# A minibinder against an RNA polymerase alpha C-terminal domain protein

Target, an RNA polymerase alpha subunit C-terminal domain-containing protein from Pedobacter: MKKDFPEELMHLPLETLKLSPKLKAVAEMHGFFSLADIARLDTQELEKRMGFSLHLIYEYVNFMEENGLGKYVDPA

Starting binder, 94 residues: SEADKAAIEAIREIFRKLRKEINEAADKFEAGELTAEEVEEKFKAIRIKVKKAAKAIEGWPPKVLYKAELILGAVLVKIETVMEYVNELDAARQ

Modelled complex:
Amino acid sequence: MKKDFPEELMHLPLETLKLSPKLKAVAEMHGFFSLADIARLDTQELEKRMGFSLHLIYEYVNFMEENGLGKYVDPA
Amino acid sequence: SEADKAAIEAIREIFRKLRKEINEAADKFEAGELTAEEVEEKFKAIRIKVKKAAKAIEGWPPKVLYKAELILGAVLVKIETVMEYVNELDAARQ
């Protein structure tokens, strides 16, 4: 599982990424350190169980797609 | 499935094209080639393209459709973010 994300960007502190303060705050509330922590959950789990608004999920998806990481969002 | 992956990749191509259009409009605004109002009109046209893409895929299998809709929805958040930036810079220039 932890080796499933070879890209270094997946393991950087969320604090260092160009993400909204709101997304960082919600992630911090749940102890998510990096994108890898978020990507282990499906987007439906993020919304229903982790309090991610749909807007925050779209921001997360945009960031992942812009960086070529979209394959990790709700993988098949 | 490989068919599902190909369908999602087609949506990613749409995402890339629309992202390029959004960034180019912002670049032209910064260069003084477009007004904030003209950027807003371009973004309205991009929202229409997103709506057309969303309609075109509505017959897709539910799981593939859901992911495709996430990617298309992400375009709308990108538009919103860039438009806020453009409006802030426009207001500062006044």

The site is mostly helical. Target T43, I57, Y58 and V61 form a largely nonpolar patch, with Q44 and E47 to one side. Target H55, E59, N62, E65 and E66 make a polar, acidic stretch, followed by G70 and a loop carrying V73 and D74. The binder meets this surface with helix 3, supported by R12, F15 and R19 of helix 1.

All structures and binding outcomes here are predictions, with no affinity measurements behind them. Each variant is built on, and compared with, the best design so far, called the working design.

## Helix 3 and the face around target Y58

The pair L70W and V77Y merits a look because it is predicted to impair binding. Binder L70 rests on target T43, Y58 and V61. Tryptophan keeps these neighbors, reaches I57 and hydrogen-bonds to T43, while tyrosine at 77 adds target N62 to the valine's contacts with H55, Y58 and E59. More contact does not help here. The rings may be too bulky for a close fit, though their separate effects are unknown. The starting binder remains the working design.

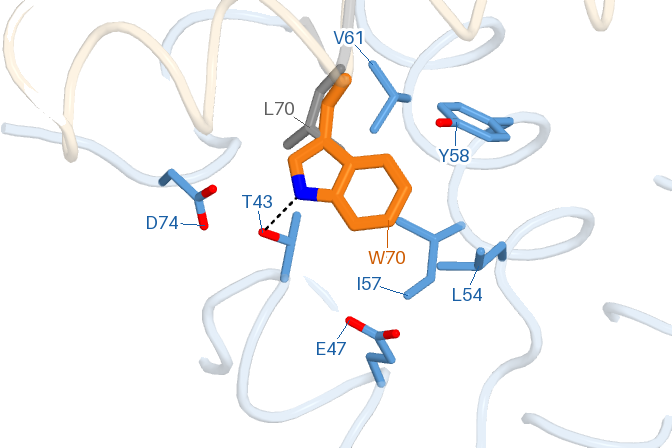
L70W near target T43, I57, Y58 and V61, with the old side chain in gray, the new one in orange and target residues in blue. In every panel, a dashed line is a polar contact in that particular model; the discussion ignores those that don't recur across predictions.

For R12K, K67N, E69W and V77I together, the predicted verdict is weaker binding. Binder R12 forms a salt bridge with target E65, which lysine gives up while bonding to the backbone of target G70 and V73. Binder K67 had held those backbone groups, and asparagine turns instead to target D42, Q44 and D74. W69 finds no stable partner, and I77 lacks the valine's contact with target E59. The whole binder shifts, and helix 1 loses touch with target E66, so no single swap can be blamed. None is kept.

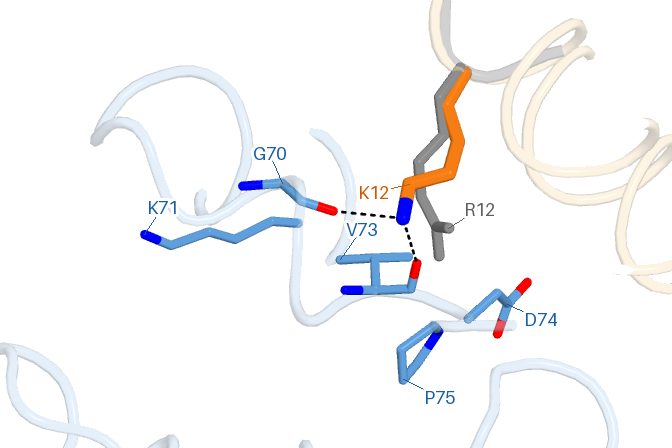
R12K near target G70, V73 and D74, with the old binder laid onto the new pose.

Under L70M, predicted affinity drops sharply. Leucine's contacts with target T43, Y58 and V61 give way to a complex that cannot be modelled with confidence. Methionine is also hydrophobic but is unbranched and more flexible, which suggests that this patch is sensitive to shape. Leucine stays.

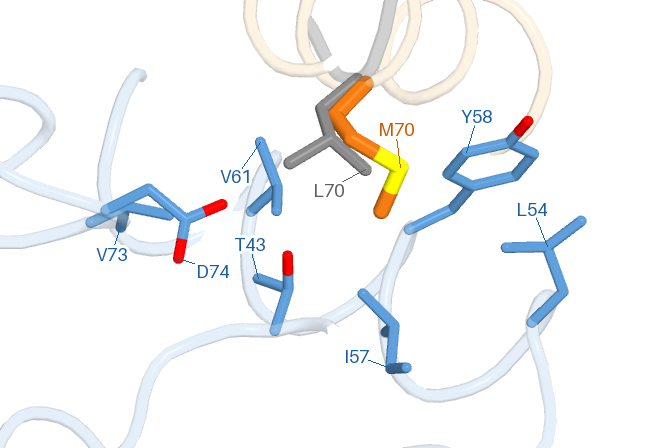
L70M near target T43, I57, Y58 and V61.

## The edge at target T43, Q44 and E47

With I14V and Y66R, the binder is predicted to hold the target far more firmly. Binder Y66 hydrogen-bonds to target T43 and lies against Q44. Arginine preserves both interactions and adds a salt bridge to E47, as suits a long, positive side chain beside an acid. Position 14, in helix 1, makes no lasting target contact with either residue. Y66R is therefore the likelier cause, although it is not tested alone. Both swaps enter the working design.

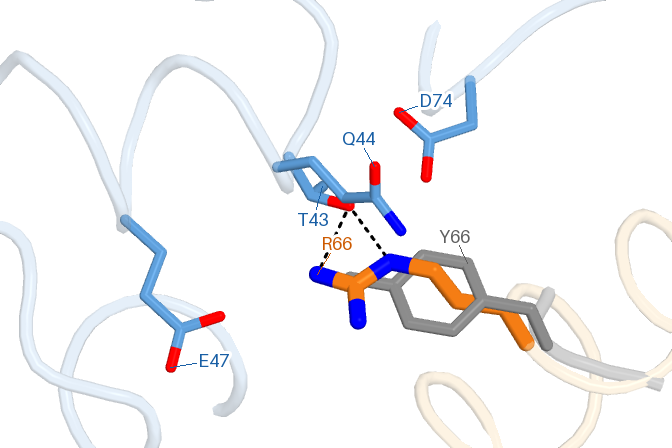
Y66R near target T43, Q44, E47 and D74.

## The middle of helix 3, opposite target V61 and N62

All told, the variant with G73R and A74P is predicted to bind more weakly. Binder G73 only grazes target Y58, whereas arginine lies against it. Binder A74 sits on target V61 and N62, and proline contacts Y58 and V61, with a backbone hydrogen bond to N62. Elsewhere, binder R66 loses its salt bridge to target E47, and binder F15 leaves target E65 and E66. Proline tends to distort helices, and either swap could crowd this spot, perhaps explaining the more distant losses. Neither is kept.

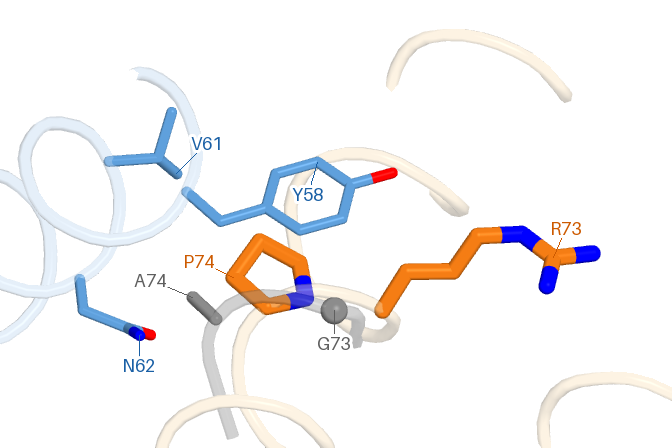
A74P and G73R near target Y58, V61 and N62.

In short, A74G pushes predicted binding upward. Removing the methyl group gives up packing on target V61 and N62, leaving only slight contact with Y58 and N62. However, binder L70 now reaches target I57, and binder R66 packs against target T43. Glycine usually costs helix stability, but here it may let helix 3 settle closer to the target. A74G joins the working design.

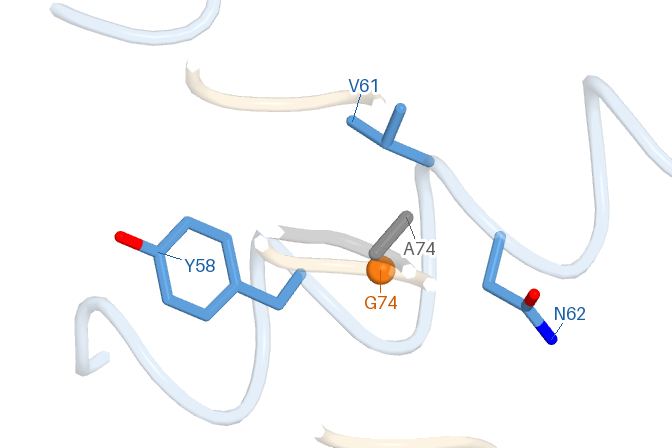
A74G near target Y58, V61 and N62.

## The acidic stretch from target E59 to E66

K78R merits a look because it is predicted to impair binding. Binder K78 forms a salt bridge with target E66, and arginine does the same. The contacts do not explain the difference, so lysine stays without a clear structural reason.

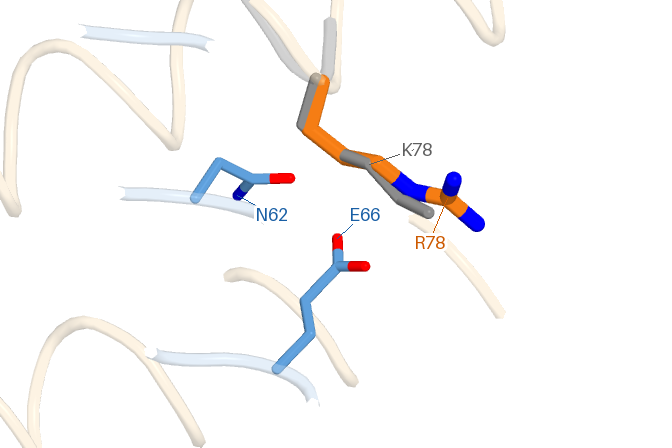
K78R near target N62 and E66.

For R19A, K20S, E41A and T81M together, the predicted verdict is improved binding. Binder R19 lies against target E66 and bonds to its backbone, whereas alanine scarcely reaches it. Positions 20 and 41 have no persistent target contact before or after. At 81, methionine reaches target E59, which threonine does not, plausibly covering the nonpolar stem of the glutamate. Binder K78 also gains packing on target E66, while binder R66 loses its packing on target T43 but retains the hydrogen bond. The gain cannot be assigned to one swap, and all four are carried forward.

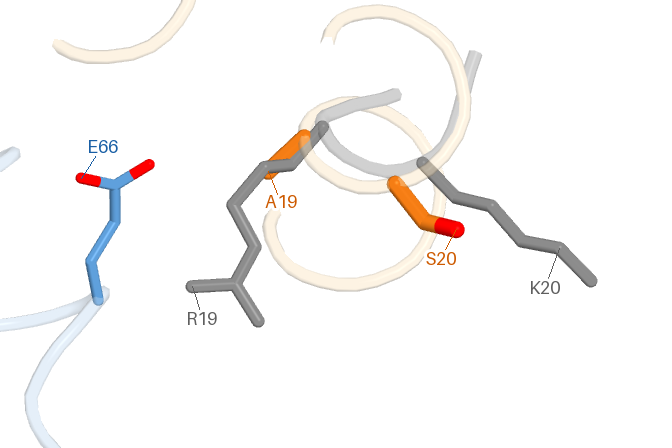
R19A and K20S near target E66.

Under I71D, predicted affinity falls steeply. Binder I71 rests against target E65, and aspartate, still in contact, places a negative charge beside that glutamate. Binder R66 also loses target Q44, and binder L70 loses target I57. Charge repulsion and the loss of a nonpolar side chain probably both contribute. Isoleucine is retained.

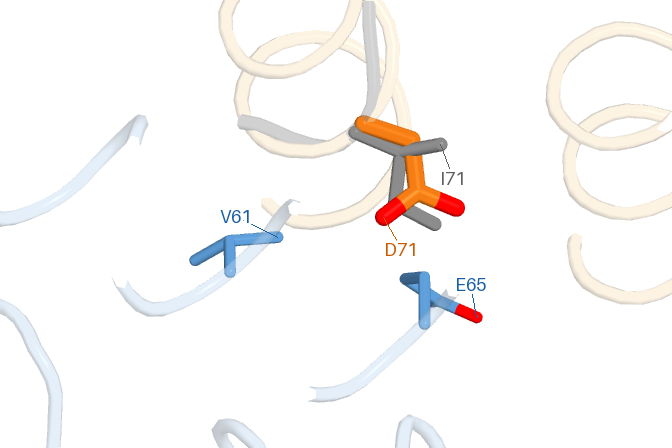
I71D near target V61 and E65.

## Binder positions 69 and 70, beside target Y58

With L70G, the binder is expected to hold the target less firmly. Leucine covers target T43, I57, Y58 and V61, while glycine only brushes Y58 and V61. Binder R66 gains packing and a backbone hydrogen bond at target T43, apparently too little to offset the uncovered patch. The penalty is milder than for methionine on the earlier design, hinting that an ill-fitting side chain can cost more than none. The swap is dropped.

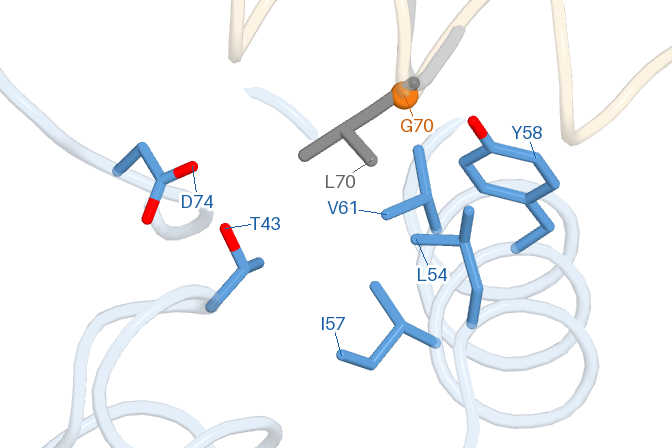
L70G near target T43, I57, Y58 and V61.

Overall, the E69D variant is predicted to bind about as well as the working design. Glutamate and the shorter aspartate both make only marginal contact with target Y58, so side-chain length seems to matter little here. E69 stays.

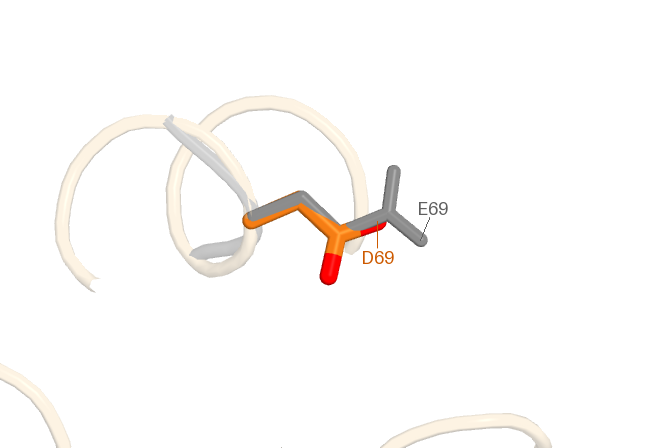
E69D, with no target residue close enough to be drawn.

Put simply, E69Q leaves predicted binding about where it is. Glutamine removes the charge and makes the same faint contact with target Y58. Position 69 thus appears peripheral, despite its place next to binder L70. The working design is unchanged.

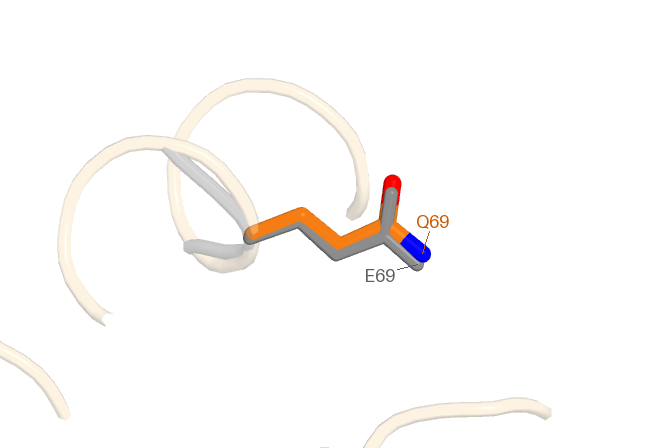
E69Q, with no target residue close enough to be drawn.

## Across helices 1 and 3

The pair R66H and I71L merits a look because it is predicted to impair binding severely. Histidine at 66 keeps the hydrogen bond to target T43 and adds one to D74, but loses arginine's packing on Q44 and salt bridge to E47. Leucine at 71 contacts target E65 as isoleucine does, while binder L70 loses target I57. Histidine is shorter and mostly neutral, so the missing bridge is a plausible cause, though a contribution from I71L cannot be excluded. Both swaps are discarded.

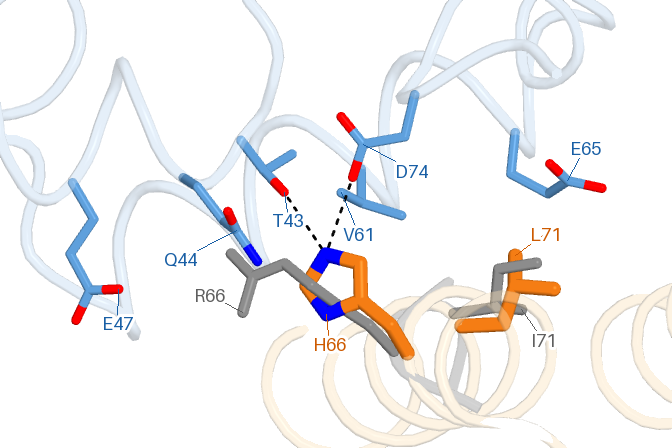
R66H and I71L near target T43, Q44, E47, E65 and D74.

For R12K, F15A, K67E and L70R together, the predicted verdict is much weaker binding, with no reliable model of the complex. In the working design, R12 pairs with target E65, F15 covers target N62, E65 and E66, K67 bonds to the backbone of target G70 and V73, and L70 fills the nonpolar patch. Glutamate cannot donate lysine's hydrogen bonds, alanine lacks phenylalanine's surface, and arginine at 70 would bring charge onto that patch. Any of these could contribute, and none of the four swaps is kept.

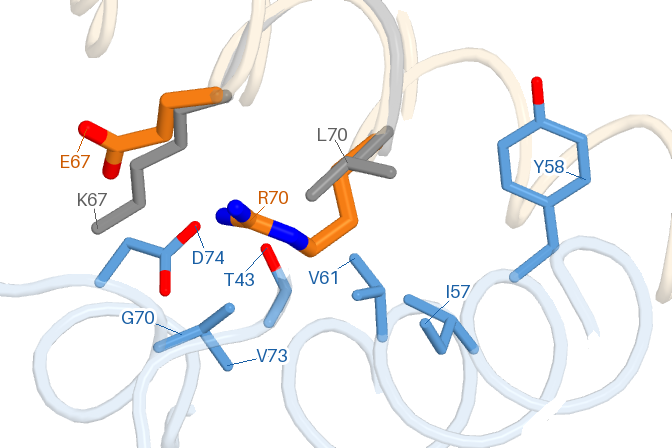
L70R and K67E near target T43, Y58, V61, G70 and V73, with the variant laid onto the earlier design's pose.

Under L70I, predicted affinity goes down greatly. Isoleucine touches the same target residues as leucine, T43, I57, Y58 and V61, but binder K67 loses its hydrogen bond to the backbone of target G70. Branching nearer the main chain may alter how helix 3 sits, although the contacts scarcely account for so large a loss. Leucine stays.

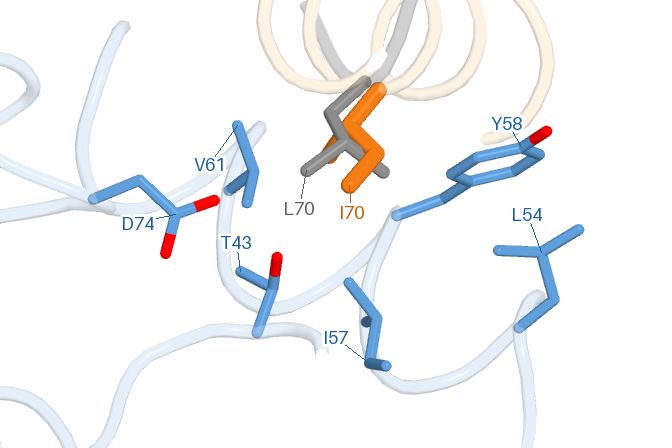
L70I near target T43, I57, Y58 and V61.

With F15D and E80L, the binder is predicted to hold the target less firmly. Aspartate at 15 replaces ring packing on target N62, E65 and E66 with a like charge near E65. Leucine at 80 cannot make the glutamate's hydrogen bond to target H55 and hardly touches it. Binder L70 also loses target I57. Both swaps look chemically unfavorable, but their shares are unknown, and neither is adopted.

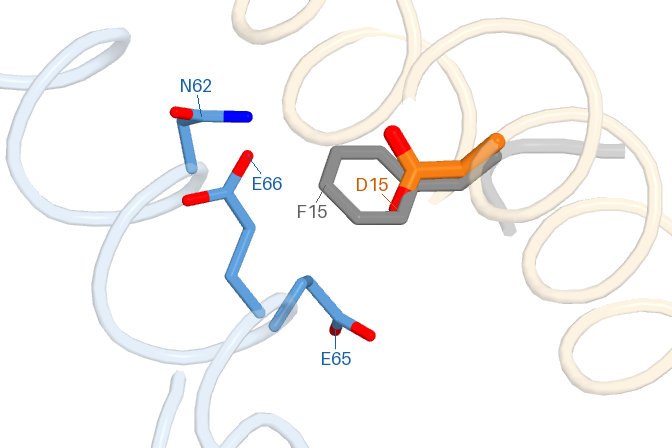
F15D near target N62, E65 and E66.

All told, the variant with R12F and L70Y is predicted to bind far more weakly, and its placement on the target is uncertain. Phenylalanine cannot reproduce the salt bridge from binder R12 to target E65, and tyrosine brings a large ring and a hydroxyl to the patch that binder L70 occupies. Either could be responsible. The working design stands.

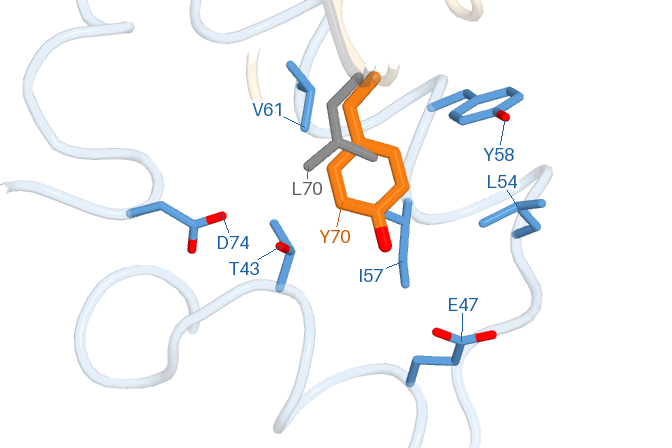
L70Y near target T43, I57, Y58 and V61.

## The complex and the target's preferences

The best design carries I14V, R19A, K20S, E41A, Y66R, A74G and T81M. It is predicted to bind far better than the starting binder, with a confidently modelled interface.

Final binder: SEADKAAIEAIREVFRKLASEINEAADKFEAGELTAEEVEAKFKAIRIKVKKAAKAIEGWPPKVLRKAELILGGVLVKIEMVMEYVNELDAARQ

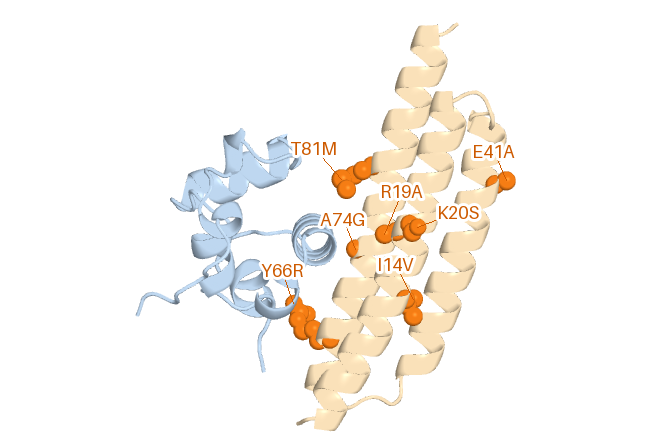
The whole final complex, with the target in pale blue, the binder in pale orange and side chains that differ from the start as orange spheres.

The predictions favor leucine specifically at binder position 70, on target T43, I57, Y58 and V61. Every variant replacing it fares worse, including the single swaps to methionine, isoleucine and glycine. Nearby they favor glycine over alanine at 74, probably to allow a close approach, while position 69 tolerates glutamate, aspartate or glutamine.

Around this center, the favored design meets target acids with positive side chains: R66 with E47, R12 with E65, and K78, rather than arginine, with E66. Binder K67 donates hydrogen bonds to the backbone of target G70 and V73, and binder E80 bonds to target H55. Binder F15, I71, V77 and M81 supply nonpolar packing along the target helix from H55 to E66. Apart from positions 71 and 78, support for these choices comes from combined swaps and modelled contacts.

The predictions argue against negative charge near target E65, most clearly at binder position 71. Less directly, they disfavor large rings at 70 and 77, and arginine at 73 combined with proline at 74. On this target they favor a close fit and matched charges over simply adding contact.